# Reshaping a minibinder for a DUF6915 protein

The target is a DUF6915 domain-containing protein from Bacteroidota, and the sequence here may cover just one domain. Its binding site is mostly helical, with charged side chains beside a hydrophobic patch.

Target sequence: MNAYKHAELSAKRRGGLIEDYLPIHKFIDSTKELCSDNRHRILHNLWGIRRVINPIFGETIVNSSGRTINIKDLCEQDHILPDYGNKFIPTLHDFSQELASNLNTDLLDDFILTYENDDEVKELLLSPLAITGNKKSLFFTHNSWFINEIIPKIFPRKARITDFEISPSYFFESMNFTLWMDNGNSIPQSARKIQNMIVG

Starting minibinder, 74 residues: RTEKEKYRKKFKLAVILFRFLPLSPKSKEEQEALLENPDATIEDYQEMLAKVREELKNDPEQLARFDVIVEVLF

Backbone model:
Amino acid sequence: MNAYKHAELSAKRRGGLIEDYLPIHKFIDSTKELCSDNRHRILHNLWGIRRVINPIFGETIVNSSGRTINIKDLCEQDHILPDYGNKFIPTLHDFSQELASNLNTDLLDDFILTYENDDEVKELLLSPLAITGNKKSLFFTHNSWFINEIIPKIFPRKARITDFEISPSYFFESMNFTLWMDNGNSIPQSARKIQNMIVG
Amino acid sequence: RTEKEKYRKKFKLAVILFRFLPLSPKSKEEQEALLENPDATIEDYQEMLAKVREELKNDPEQLARFDVIVEVLF
């Protein structure tokens, strides 16, 4: 389902205009420019909503009909669930489990120990480790896309991190999501499962 | 610049990440107070890490997260 179809769904369910919702749905899917298959869905989880989308767009929007819409509910119900057949919402931990076992995390050690700028930026960059308990998950934030494109949107008035060269392709190429898309038979272990999936 | 200051910076990063763990409000207050104590020693930071670990001892999932955080930062 593309971002326009997600925005149509939001307008149908919540009223207002497609344009009220389209910027958020486009943003969630913007990672398609980095990876054209289902691996692009790195923001399709609670971490993506709370740590990326909410800081950029706020916690609510008011649609053209004056109705207040919760952005977390919008992202989960109108975007993430439809992308997974209305069956589950994956966690960042689930994405980290799909990274190759031999992914070299030593590349990150010098940056982690020497980055001394802002505590809020540090917290965001290190949050995948705290959430997943997996050092490889640090590649979800420690890449040139996240640092050059996402950090400035969240922290537009803070100093830029320069000279960070790790491409997001480094972790995308190590990741395999095909197991999640076998008609819903392969549900990630830590995903939030939807009860109607059980009723045959 | 000093060994103590380098250790304090690592401890500060640990405290930031421990906000994701289900620690008591008292534990969180003690961590912040230690960061603000100009006389804190490396031993004081190590004692606090041990105290946080003890708080999590009966929660294997959170203890594992704590141990990975410490391993990465220290």

Nothing here is measured at the bench: all structures and changes in binding are computed predictions.

On the binder's first helix, K9, K12 and R19 form salt bridges with target E116, D119 and E123, while L13, I16, L17 and F20 supply nonpolar contacts. The fourth helix adds R65, I69 and V72. Each variant makes replacements in the template, meaning the best binder design so far.

## 1. What do L13->D and R65->L do?

Predicted affinity increases, and this variant becomes the template. On helix 1, D13 still rests against target K122, as leucine did, and adds a salt bridge to it. On helix 4, position 65 trades a hydrogen bond to the backbone of target I131 for nonpolar contact with A130. Binder I16 and V68 gain contacts, while I69 loses one. Either replacement could account for the improvement.

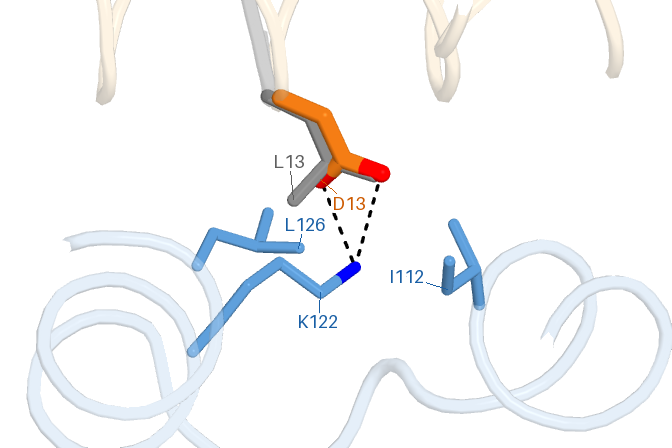
L13->D beside target I112, K122 and L126, with the old side chain gray, the new one orange and the target's residues blue. The close-ups each come from a single predicted structure, whose polar contacts are dashed; the text follows the consensus of the predictions, so the two can differ.

## 2. How do D13->A and E61->K fare?

The variant underperforms badly in silico. Alanine gives up the salt bridge and only grazes target K122 and L126. Position 61, on helix 4, has no stable target contact in either form, so the loss at 13 is the likelier cause.

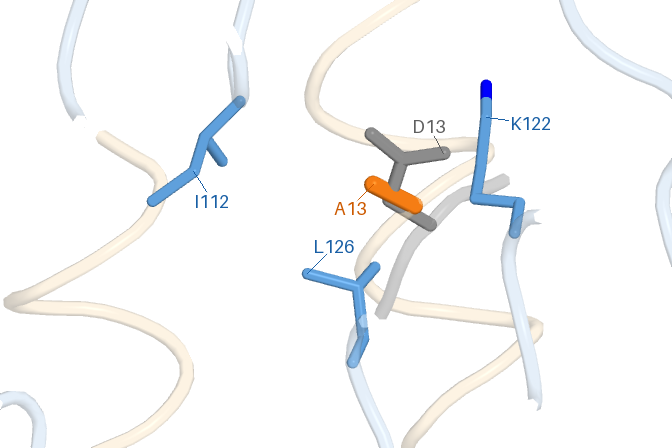
D13->A near target I112, K122 and L126.

## 3. What happens with V68->K and V72->E?

Predicted affinity decreases sharply. Both helix 4 positions keep their target neighbors, G133 for 68 and L129 and K135 for 72, but binder D13, I16 and F20 each lose a contact. Charges are costly to strip of water, and placing them here may unsettle the wider interface.

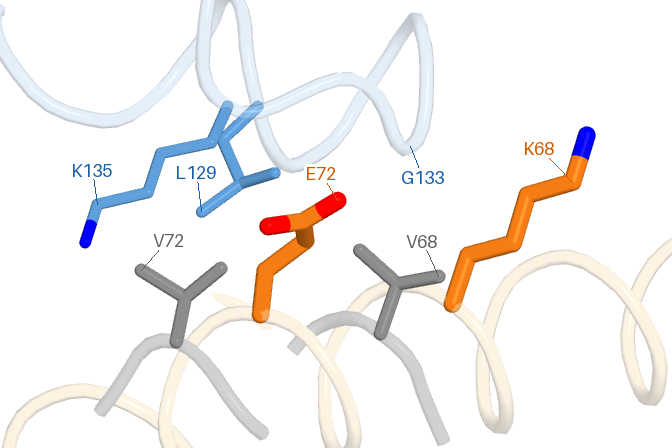
V68->K and V72->E with target L129, G133 and K135.

## 4. What comes of V72->N and L73->Y?

This is expected to be a much weaker binder. In the template, V72 lies against target L129 and K135, and L73 brushes I112. The variant has no reliably predicted placement, so a poor match between polar asparagine and target L129 is only a guess.

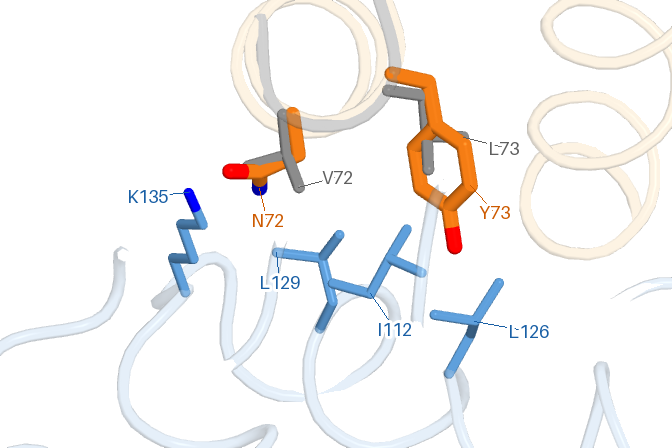
V72->N and L73->Y laid onto the template's pose, near target I112, L126, L129 and K135.

## 5. How does helix 1 take I16->R and R19->K?

Predicted affinity falls steeply. Template I16 nestles among target D119, K122 and E123, while R19 pairs with E123. Arginine might look suited to those acids, but isoleucine probably fits against the carbon stems of the charged side chains. The new contacts are uncertain.

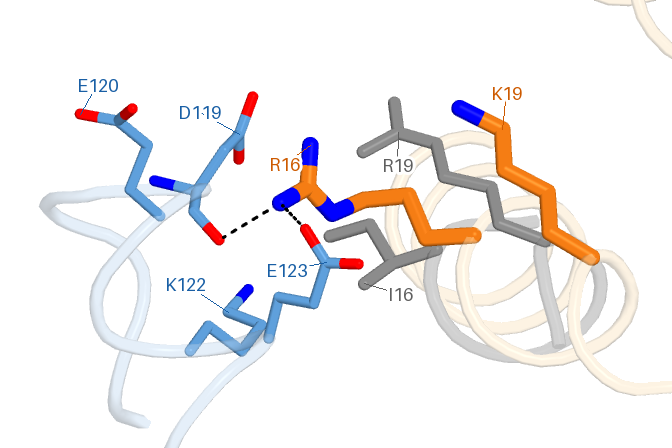
I16->R and R19->K facing target D119, E120, K122 and E123.

## 6. What if I16->R comes with K12->Y?

The pair underperforms the template by a wide margin in silico. Tyrosine cannot keep K12's salt bridge to target D119, and no dependable binding geometry emerges. Arginine at 16 is again a suspect, though its effect is not isolated.

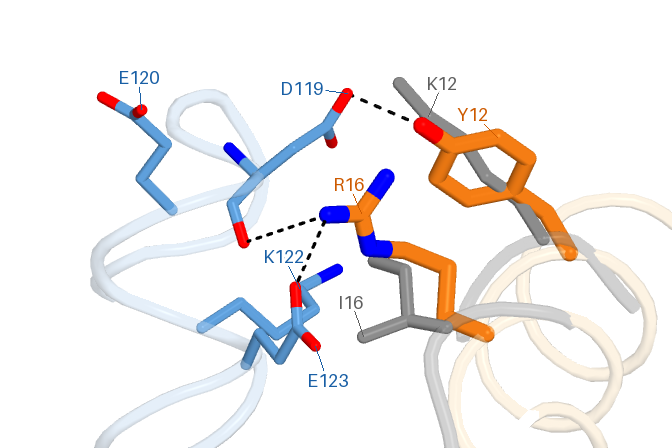
K12->Y and I16->R alongside target D119, E120, K122 and E123.

## 7. Where do L65->R and V68->F lead?

They lead to a large decrease in predicted affinity. Template L65 meets target A130, and V68 sits on G133. The variant's position is unresolved. Since the starting design accommodates R65, crowding by phenylalanine near the target backbone is a plausible explanation.

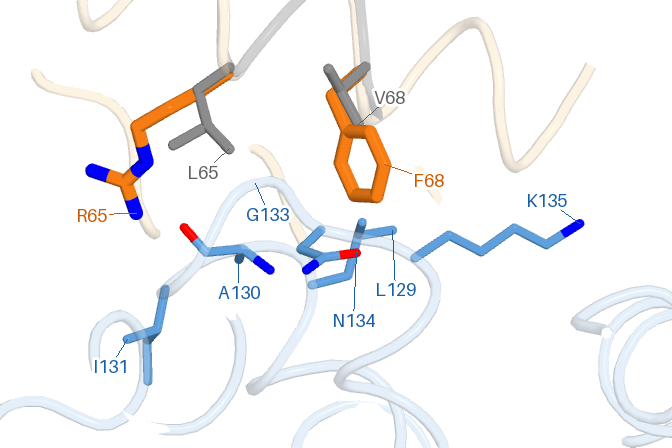
L65->R and V68->F overlaid on the template's pose, around target A130, I131 and G133.

## 8. What is the effect of F20->W and V68->F?

A far weaker binder is expected. F20, on helix 1, fits among target R51, E123, S127, A130 and I131. Tryptophan may be too large for that space, but the prediction settles on no clear arrangement, and F68 could equally be responsible.

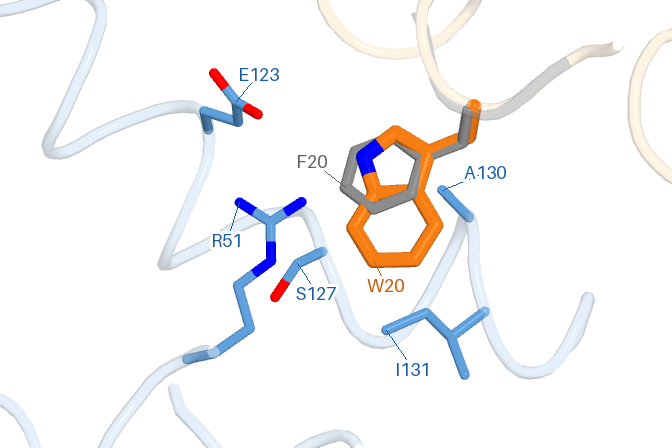
F20->W laid onto the template's pose, among target R51, E123, S127, A130 and I131.

## 9. How do L17->Y and I69->T compare with the template?

They underperform heavily in silico. L17, on helix 1, contacts target L126, L129 and A130, and I69, on helix 4, skims L129. A bulky ring with a hydroxyl may suit this nonpolar patch poorly, although there is no trustworthy structure to check against.

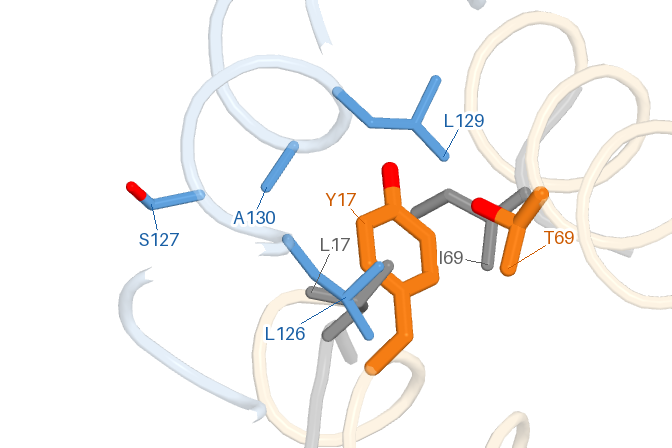
L17->Y and I69->T by target L126, S127, L129 and A130.

## 10. What follows from K10->M and I16->N?

Predicted affinity drops a long way. On helix 1 of the template, K10 hardly reaches target L113, whereas I16 is well engaged with D119, K122 and E123. The variant cannot be placed with certainty, but the result fits a preference for a nonpolar residue at 16.

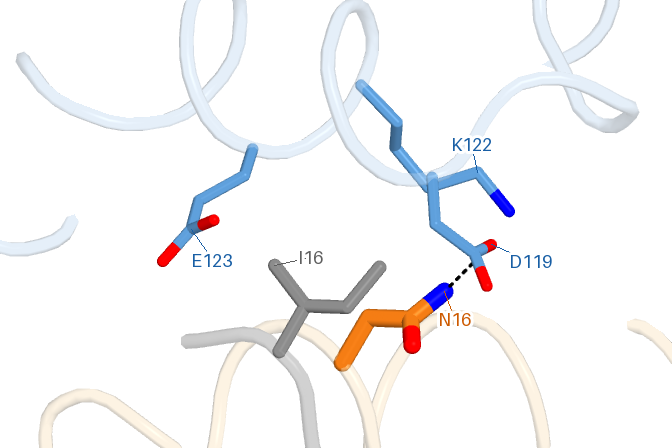
I16->N amid target D119, K122 and E123.

## 11. What about K12->M and L73->W?

The variant is expected to bind much more weakly. Methionine removes the charge that pairs with target D119, and tryptophan adds bulk where leucine lightly meets target I112. With the new geometry in doubt, neither can be singled out.

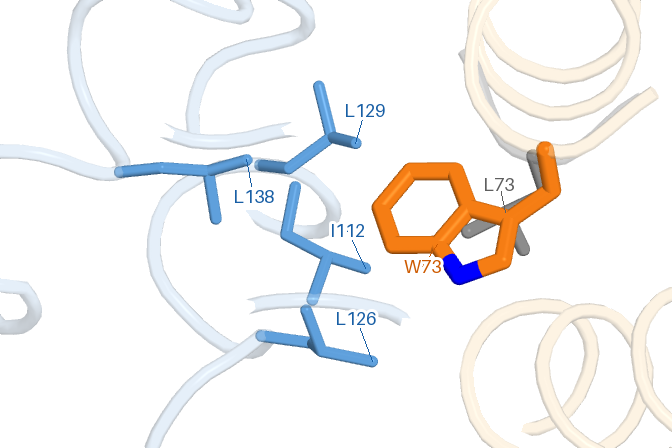
L73->W near target I112, L126, L129 and L138.

## 12. What do D13->S and L65->A change?

Predicted affinity decreases, though less drastically. Serine stays against target K122, with a hydrogen bond in place of the salt bridge. A65 loses target A130 and just brushes G133. Binder V68 and I69 pick up contacts, apparently too little to compensate, while I16 loses touch with target K122.

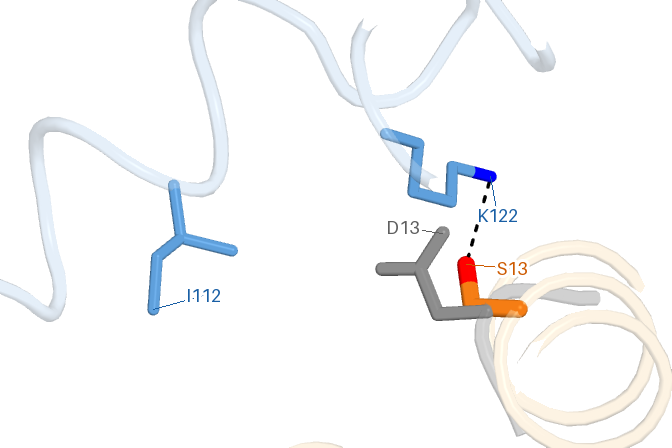
D13->S with target I112 and K122.

## 13. How do K12->Y and V72->Y play out?

In silico, this variant falls far short of the template. The salt bridge to target D119 is no longer possible, and a large ring replaces the compact valine beside target L129 and K135. Both may matter, but how the variant would sit is unclear.

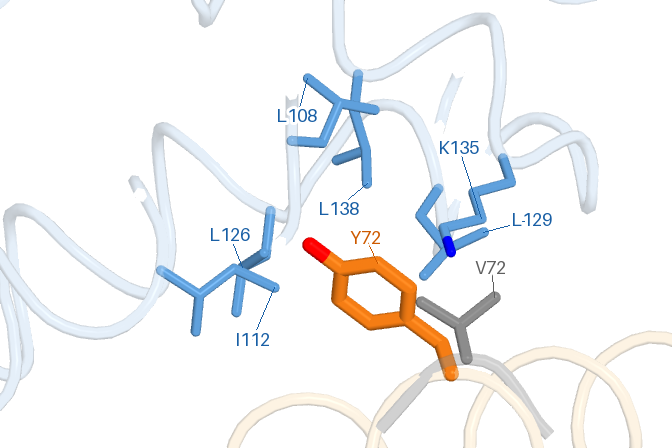
V72->Y near target residues including L129, K135 and L138.

## 14. How does helix 4 respond to L65->F and V72->M?

Predicted affinity decreases greatly. Both positions stay hydrophobic but grow, where the template meets target A130, L129 and K135. No credible new contacts are available, yet the outcome suggests that shape matters here as well as greasiness.

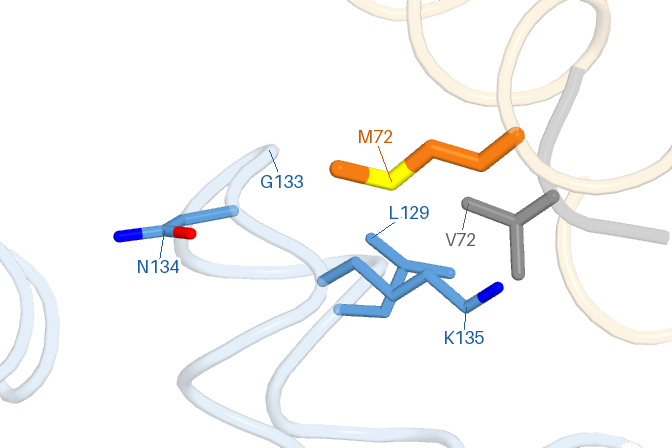
V72->M beside target L129, G133, N134 and K135.

## 15. What results from D13->N and L17->A?

The variant outperforms the template in silico, and both replacements are kept. Position 13 exchanges its salt bridge with target K122 for a hydrogen bond to the backbone of I112. Asparagine's amide can donate such a bond, which charged aspartate cannot.

A17 only grazes target L126 and A130, giving up leucine's close fit. Meanwhile, binder K10, I69 and L73 settle against target L113, A130 and L129, respectively. The smaller residue may let both helices seat more closely, though the two replacements cannot be credited separately.

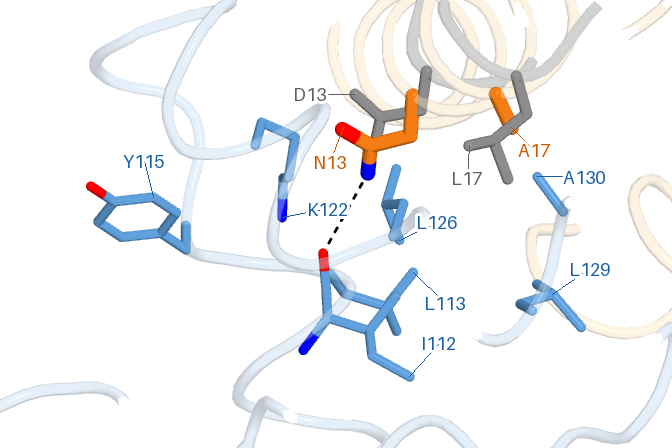
D13->N and L17->A with target residues including I112, K122, L126 and A130.

## What this target wants from a binder

Variant 15 is the best overall, with a predicted affinity far above the start's and a confidently modelled interface. Its net replacements are L13->N, L17->A and R65->L.

Final sequence: RTEKEKYRKKFKNAVIAFRFLPLSPKSKEEQEALLENPDATIEDYQEMLAKVREELKNDPEQLALFDVIVEVLF

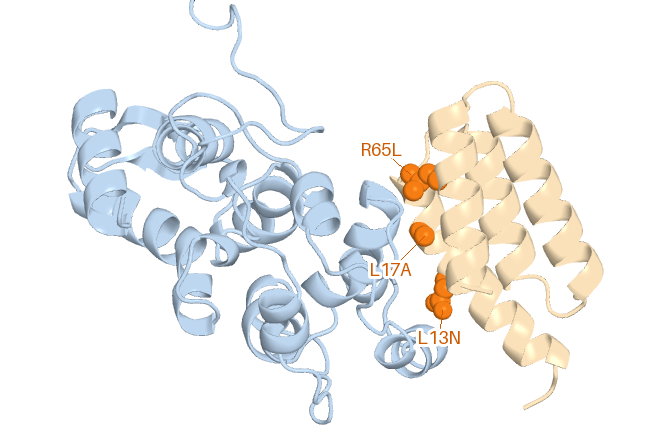
The final complex, with the target pale blue, the binder pale orange and side chains that differ from the start as orange spheres.

On helix 1, the predictions favor nonpolar I16 and aromatic F20 as anchors, with positive K12 and R19 pairing with target D119 and E123. They also favor asparagine at 13, reaching the target backbone, together with a small alanine at 17. On helix 4, they favor aliphatic side chains at 65, 68, 69, 72 and 73, covering target L129, A130, G133 and K135.

Because the replacements come in pairs, the cautions are inferences. The predictions argue against polar or charged residues at 16 and 72, losing the charge at 12, and adding aromatic bulk at 17, at 20 or along the binding face of helix 4.